Interviewer: What is the target?

Designer: A HEPN AbiU2-like domain-containing protein from Roseobacteraceae, possibly just one domain of it.

Interviewer: The target sequence is: MTRKQTPGAISGVSLRWHLEIIRENLAHCWVAARLYARLEAVAKQSKYRVAVSHVISDALRAHLVMTMSRIWDHGSNNKDCLSFPNLKQRSDLNLTQDQQALLDRLRTDKTITTMNAIRDSFVAHSLAKLKSEAETPIPGSDLQDFINSCYCLLSDIYESEFDQSLGWGDFGEDLQKWEKLIANLEVD

The starting design, a 64-residue minibinder, is: MTEDERFLVSAFVYAVISNKLEQGESKESAIEELEEGKKTFKEDGLDKMAELLQKYIEELRKAN

A model of the two together, with the target as the first chain:
């Protein structure tokens, strides 16, 4: 009797589910990045700058940082996190040389290391979310390029393993749905 | 109400709801944060944005 190894040793979660969770989190990051970029342009108008940019910007920034940090969380930080680095621990996944190289490059990219430093600032202070690191800029074009590279890696792995398209649509559709809902509530 | 004001409200609602779902919290928890943001909008004189946010909060309470 051959030993029964738990495929996808991460909480007994299938590889397909692991990849689909990463996709879902990436979609959230993409929408948040688009909103953040537009918010920054609007917030430069003086009438909105003080109160609205602090409330809305803080919410979007926190969402983006926490979600992206979860996507790139290490096993040493969270034993069962469904993240890119934890894909390397799966016995049921054999990354190609190109996939491994891209994963390693992305893991050390300045964009994600900056976000991890911001997240660590939140955790180190428990209640503190205002620190110089918490206000570190995240350049919008670098963020979008980073997210696109993450998607390319994810899609390549998914298609290699399942011979199927990952099957997600335009990342901006959820934003448009929210904007239409708000517009429909305001008739004047 | 300007398109920018609509965008600002919708971005806030999106960010709050998405963040709460990420944390596994309830819709009611998200509504509480939206209510706090509405208070801030009113304190800063952004009455039209607060009114729109209130309409969205009411729709969220109806939805299940």
């Amino acid at each position: 009797m051959t030993r029964k190894q738990t495929p996808g040793a991460i909480s007994g979660v299938s590889l397909r589910w692991h990849l689909e969770i990463i996709r879902e989190n990436l979609a959230h990051c993409w929408v948040a990045a688009r909103l953040y970029a537009r918010l920054e342009a609007v917030a430069k108008q003086s009438k909105y700058r003080v109160a609205v940019s602090h409330v809305i910007s803080d919410a979007l920034r926190a969402h983006l940082v926490m979600t992206m940090s979860r996507i790139w969380d290490h096993g040493s930080n969270n034993k069962d996190c469904l993240s890119f680095p934890n894909l390397k621990q799966r016995s049921d996944l054999n990354l190609t040389q190109d996939q491994q190289a891209l994963l390693d490059r992305l893991r050390t990219d300045k964009t994600i290391t900056t976000m991890n430093a911001i997240r660590d600032s939140f955790v180190a202070h428990s209640l503190a979310k205002l620190k110089s690191e918490a206000e570190t800029p995240i350049p919008g074009s670098d963020l979008q390029d980073f997210i696109n590279s993450c998607y390319c890696l994810l899609s390549d792995i998914y298609e290699s393993e399942f011979d199927q398209s990952l099957g997600w649509g335009d990342f901006g559709e959820d934003l448009q749905k929210w904007e239409k809902l708000i517009a429909n509530l305001e008739v004047d | 109400m300007t398109e920018d004001e609509r965008f600002l409200v919708s971005a806030f609602v999106y960010a709050v709801i998405s963040n709460k779902l990420e944390q596994g919290e309830s819709k009611e928890s998200a509504i509480e944060e939206l209510e706090e943001g509405k208070k801030t909008f009113k304190e800063d004189g952004l009455d039209k944005m607060a009114e729109l946010l209130q309409k969205y909060i009411e729709e969220l309470r109806k939805a299940n």

Where is the site?

Designer: On target helices around L35, I56, H63 and W178, plus a loop carrying Y48. Every structure and binding outcome here is computed, not measured.

Interviewer: Quick sanity check on the binder substitution L8F: gain, loss, or wash?

Designer: A predicted loss. Binder L8 nestles against target V42, Y48 and I56 from the first helix. The mutant has no reliable placement, so I can only infer that the ring is too bulky.

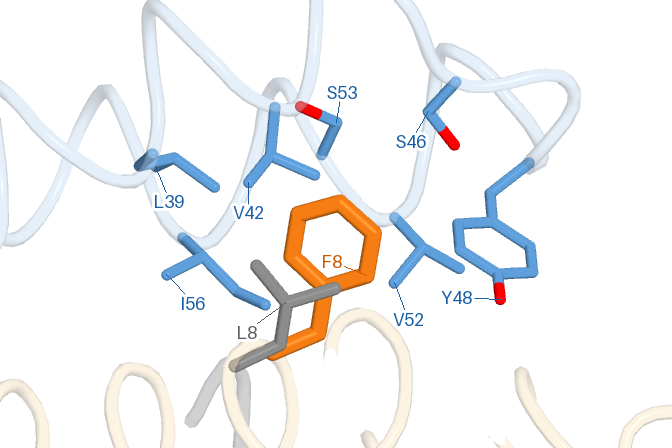
L8F near target V42, Y48 and I56, with the old side chain gray, the new one orange and target residues blue. In every panel, a dashed line is a polar contact in that particular model; the text goes by what most predictions agree on, which may be fewer bonds.

Interviewer: Is binding impaired by S18T with N19T?

Designer: Yes, predicted to be impaired. Both original residues touch target H63, and the mutant cannot be positioned with confidence. Branched threonines may suit this helix poorly, but either could be responsible.

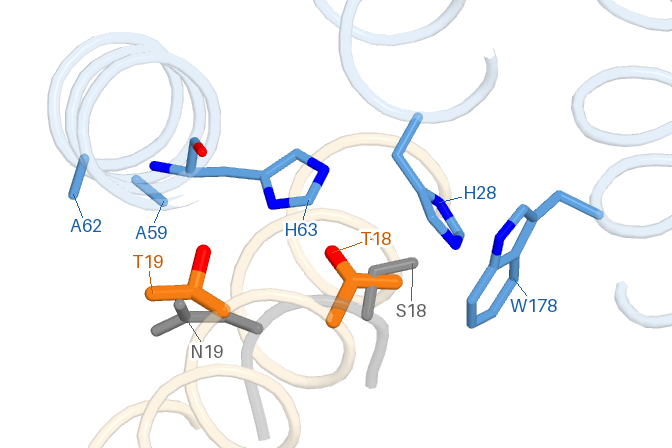
S18T and N19T near target A59, A62 and H63.

Interviewer: If the parent sequence acquires F7W, which way would binding move?

Designer: Downward, the prediction says. Binder F7 lies against target L35, R38, L39 and V42. The mutant's placement is uncertain; tryptophan may overfill that space.

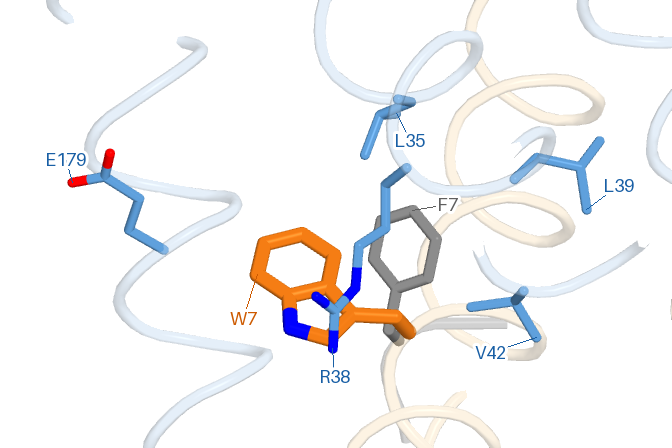
F7W near target L35, R38, L39 and V42.

Interviewer: Y14L: gain, loss, or wash?

Designer: A computed loss. Binder Y14 spans target V31, L35, H63 and W178. No dependable structure emerges, but leucine presumably lacks tyrosine's reach and polar tip.

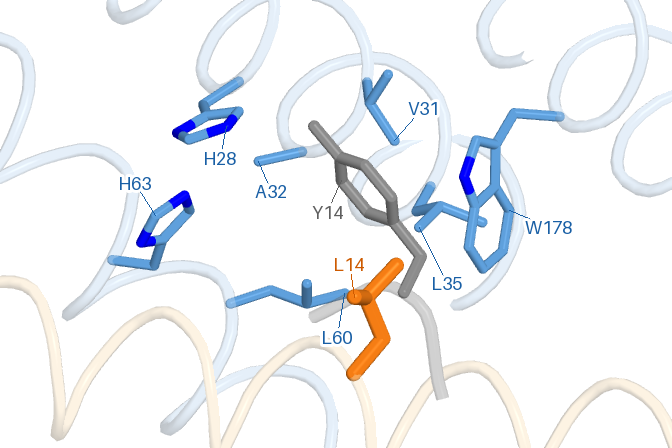
Y14L near target V31, L35, H63 and W178.

Interviewer: Does Y56F impair binding?

Designer: Not at all; predicted binding is enhanced, and this becomes the parent sequence. Both rings, on the third helix, meet target W178, L181, I182 and L185, a greasy patch that plausibly prefers no hydroxyl. Binder Y14 also gains a hydrogen bond to target H28.

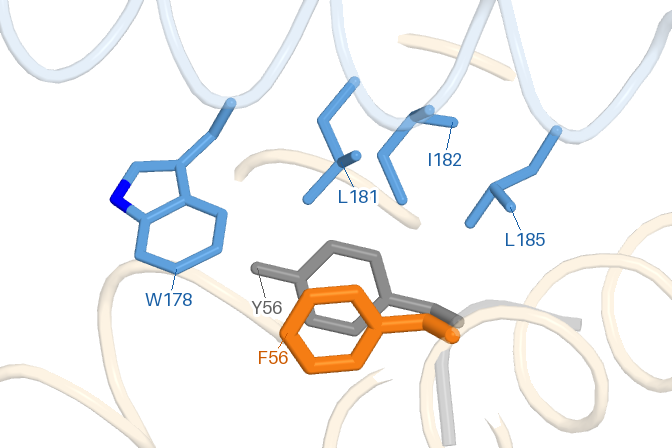
Y56F near target W178, L181, I182 and L185.

Interviewer: Suppose it acquires Y14F and K55E. Which direction?

Designer: Sharply downward, in the prediction, with no trustworthy placement. Y14F removes the hydroxyl that bonds to target H28. K55E reverses a charge beside target L185, near the acidic E186. Either could hurt.

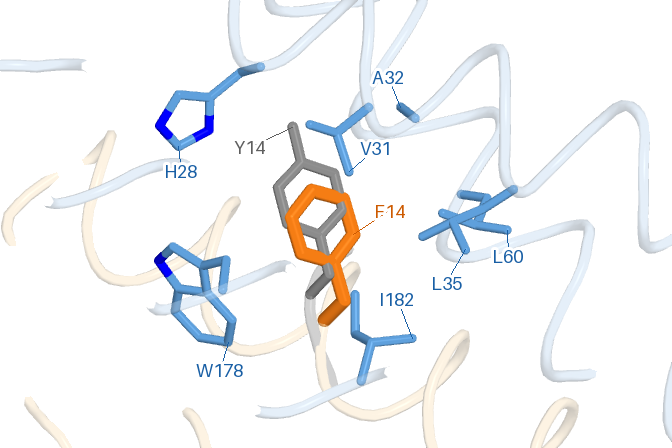
Y14F near target H28, V31, L35 and W178.

Interviewer: Quick check on L52F: gain, loss, or wash?

Designer: A predicted loss. On the third helix, leucine and phenylalanine both touch target I182, L185 and E186, so the contacts don't explain it.

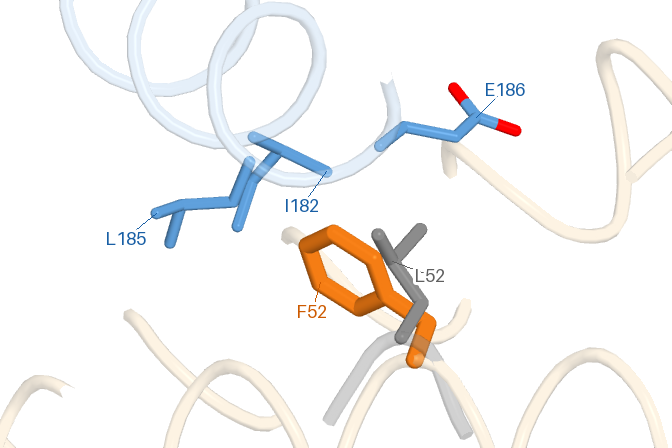
L52F near target I182, L185 and E186.

Interviewer: Is binding impaired by E5A with V13S?

Designer: Yes, as modelled. Binder E5 rests on target Y48, which alanine only grazes. Serine keeps V13's contact with target W178 but is less hydrophobic. Binder L52 also loses target L185. Together these seem to outweigh a new salt bridge from binder K48 to target E186.

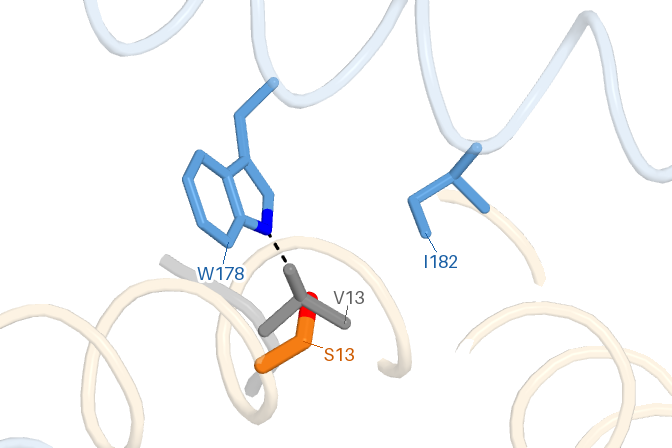
V13S near target W178 and I182.

Interviewer: Where would A15V send binding?

Designer: Far downward, by the prediction. Binder A15 faces target A59 and L60, and valine reaches H63 too. Meanwhile binder Y14 loses its hold on target H28 and H63, and binder F41 loses target I56. The larger side chain probably wedges the helices apart.

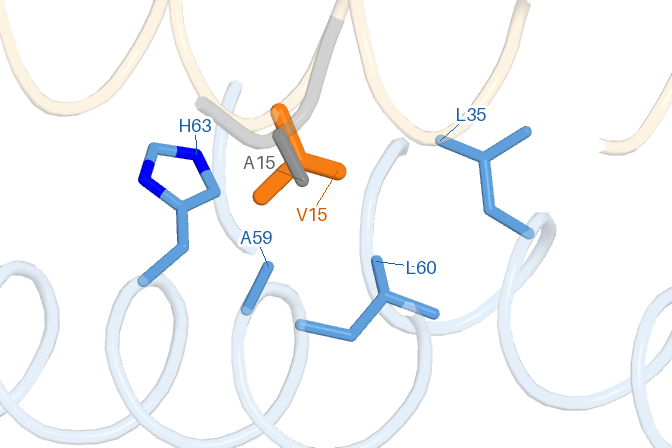
A15V near target A59, L60 and H63.

Interviewer: Q23N: gain, loss, or wash?

Designer: A predicted gain, and it is carried forward. Binder Q23, late in the first helix, only brushes target M66 and R70. The shorter asparagine hydrogen-bonds to R70, apparently more than offsetting the lost bond between binder Y14 and target H28.

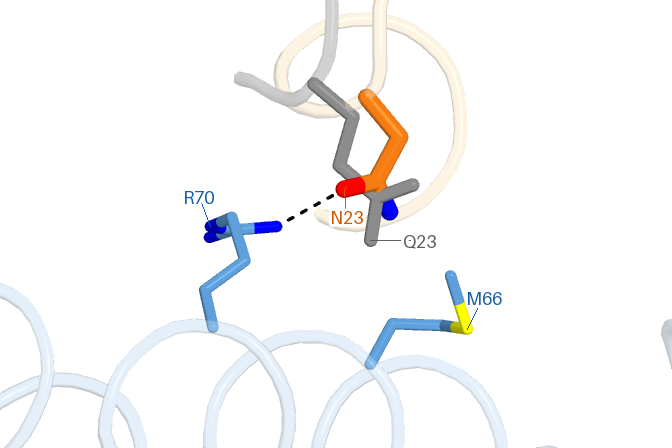
Q23N near target M66 and R70.

Interviewer: Do E5D and E22S together impair binding?

Designer: No, it's predicted to be enhanced, so both join the parent sequence. Aspartate keeps glutamate's salt bridge to target K47 and hydrogen bond to Y48, adding a backbone hydrogen bond with Y48. Binder E22 has only faint contacts by now, whereas serine bonds to target R70. Binder Y14 regains its bond to target H28, though some contacts around target V52 fade. Neither substitution can take sole credit.

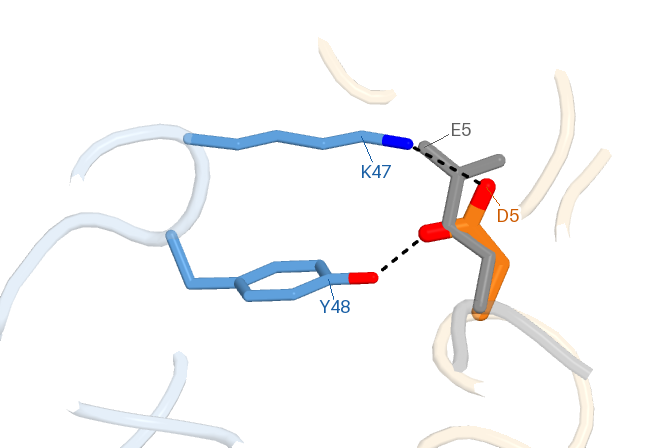
E5D near target K47 and Y48.

Interviewer: Hypothetically, add D4N and F7Y. Which way?

Designer: Steeply downward, as computed. Asparagine keeps D4's contacts with target V42, Q45 and Y48 but drops the charge. Tyrosine keeps F7's contacts and bonds to the target backbone at L35 and L39, while binder S22 loses target R70. Burying a hydroxyl may be costly, but the pair can't be separated.

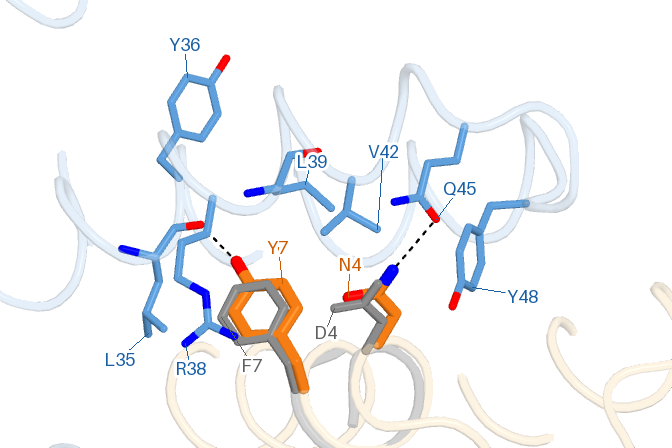
F7Y and D4N near target L35, L39, V42, Q45 and Y48.

Interviewer: T2D with L8E: gain, loss, or wash?

Designer: A large predicted loss. Binder T2 skims target K47 and Y48; aspartate makes no lasting contact. Glutamate at 8 leaves target Y48 and sits among L39, V42 and I56, probably a poor home for a charge. Binder D4 and D5 also lose some grip on the target loop.

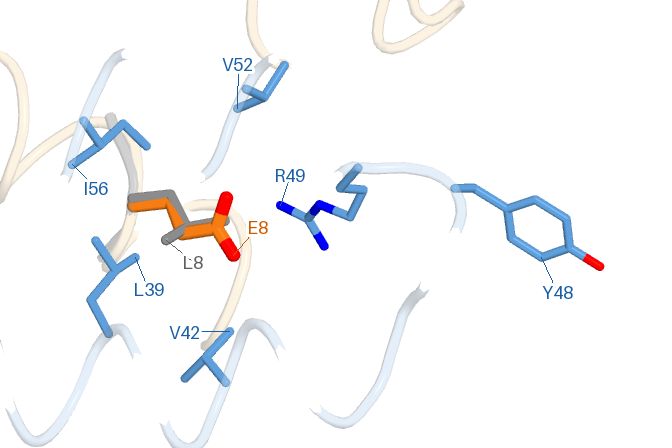
L8E near target L39, V42, Y48 and I56.

Interviewer: Is binding impaired by E33Q with D44E?

Designer: No, predicted binding is about preserved, and the parent sequence stays. Both are on the second helix. Position 33 hardly reaches target A59 either way, while 44 trades target R49 and V52 for A51.

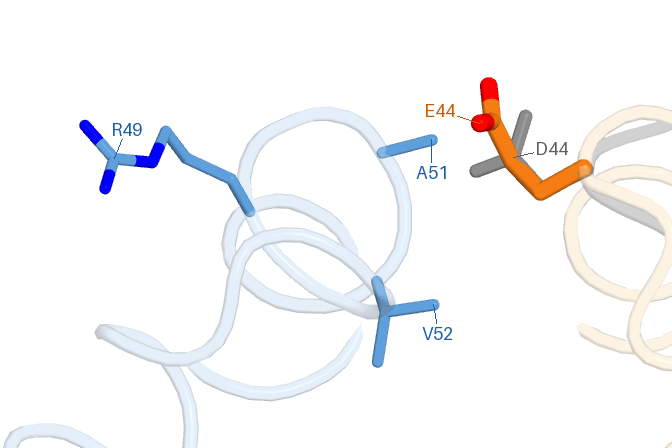
D44E near target R49, A51 and V52.

Interviewer: And with D44E alone, which direction?

Designer: Probably nowhere; the prediction stays about flat, so it isn't kept. Here glutamate retains target R49 and V52 and adds A51. This position seems to accept either acid.

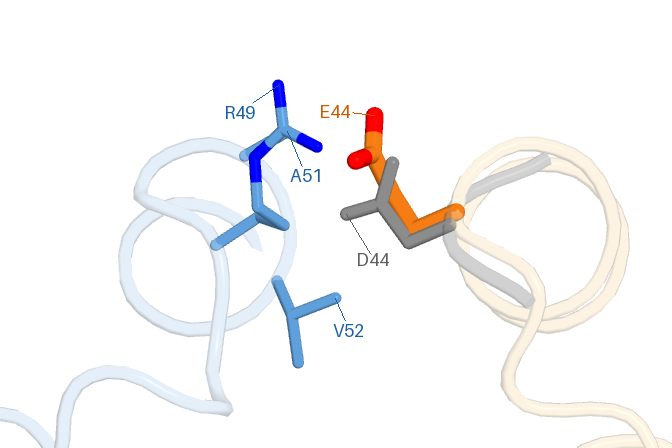
D44E alone near target R49, A51 and V52.

Interviewer: Which design comes out best?

Designer: The one carrying E5D, E22S, Q23N and Y56F, predicted to bind far better than the start, with a confidently modelled interface.

Its sequence is: MTEDDRFLVSAFVYAVISNKLSNGESKESAIEELEEGKKTFKEDGLDKMAELLQKFIEELRKAN

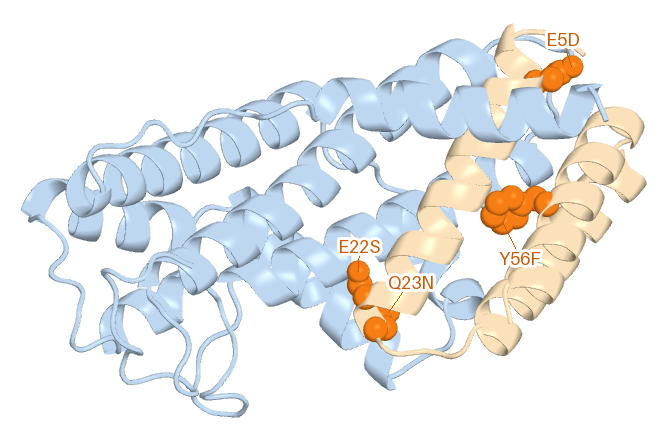
The final complex, with the target pale blue, the binder pale orange and side chains that differ from the start as orange spheres.

Interviewer: So what does this target want from a binder?

Designer: The predictions favor a closely fitted hydrophobic core on the binder's first helix: F7 against target L35 and L39, L8 against V42 and I56, and a small A15 facing A59 and L60. They favor tyrosine at 14, reaching target H28 and H63, and L52 and F56 on the third helix beside target L185.

Around that core, they favor short polar side chains: binder D4 and D5 at the target's Q45–Y48 loop, and S22 and N23 at target R70, although the evidence for 4, 5 and 22 comes from paired substitutions.

They disfavor extra bulk at binder positions 7, 8, 15 and 52, leucine at 14, and probably a buried charge at 8. Added contacts alone don't guarantee better predicted binding.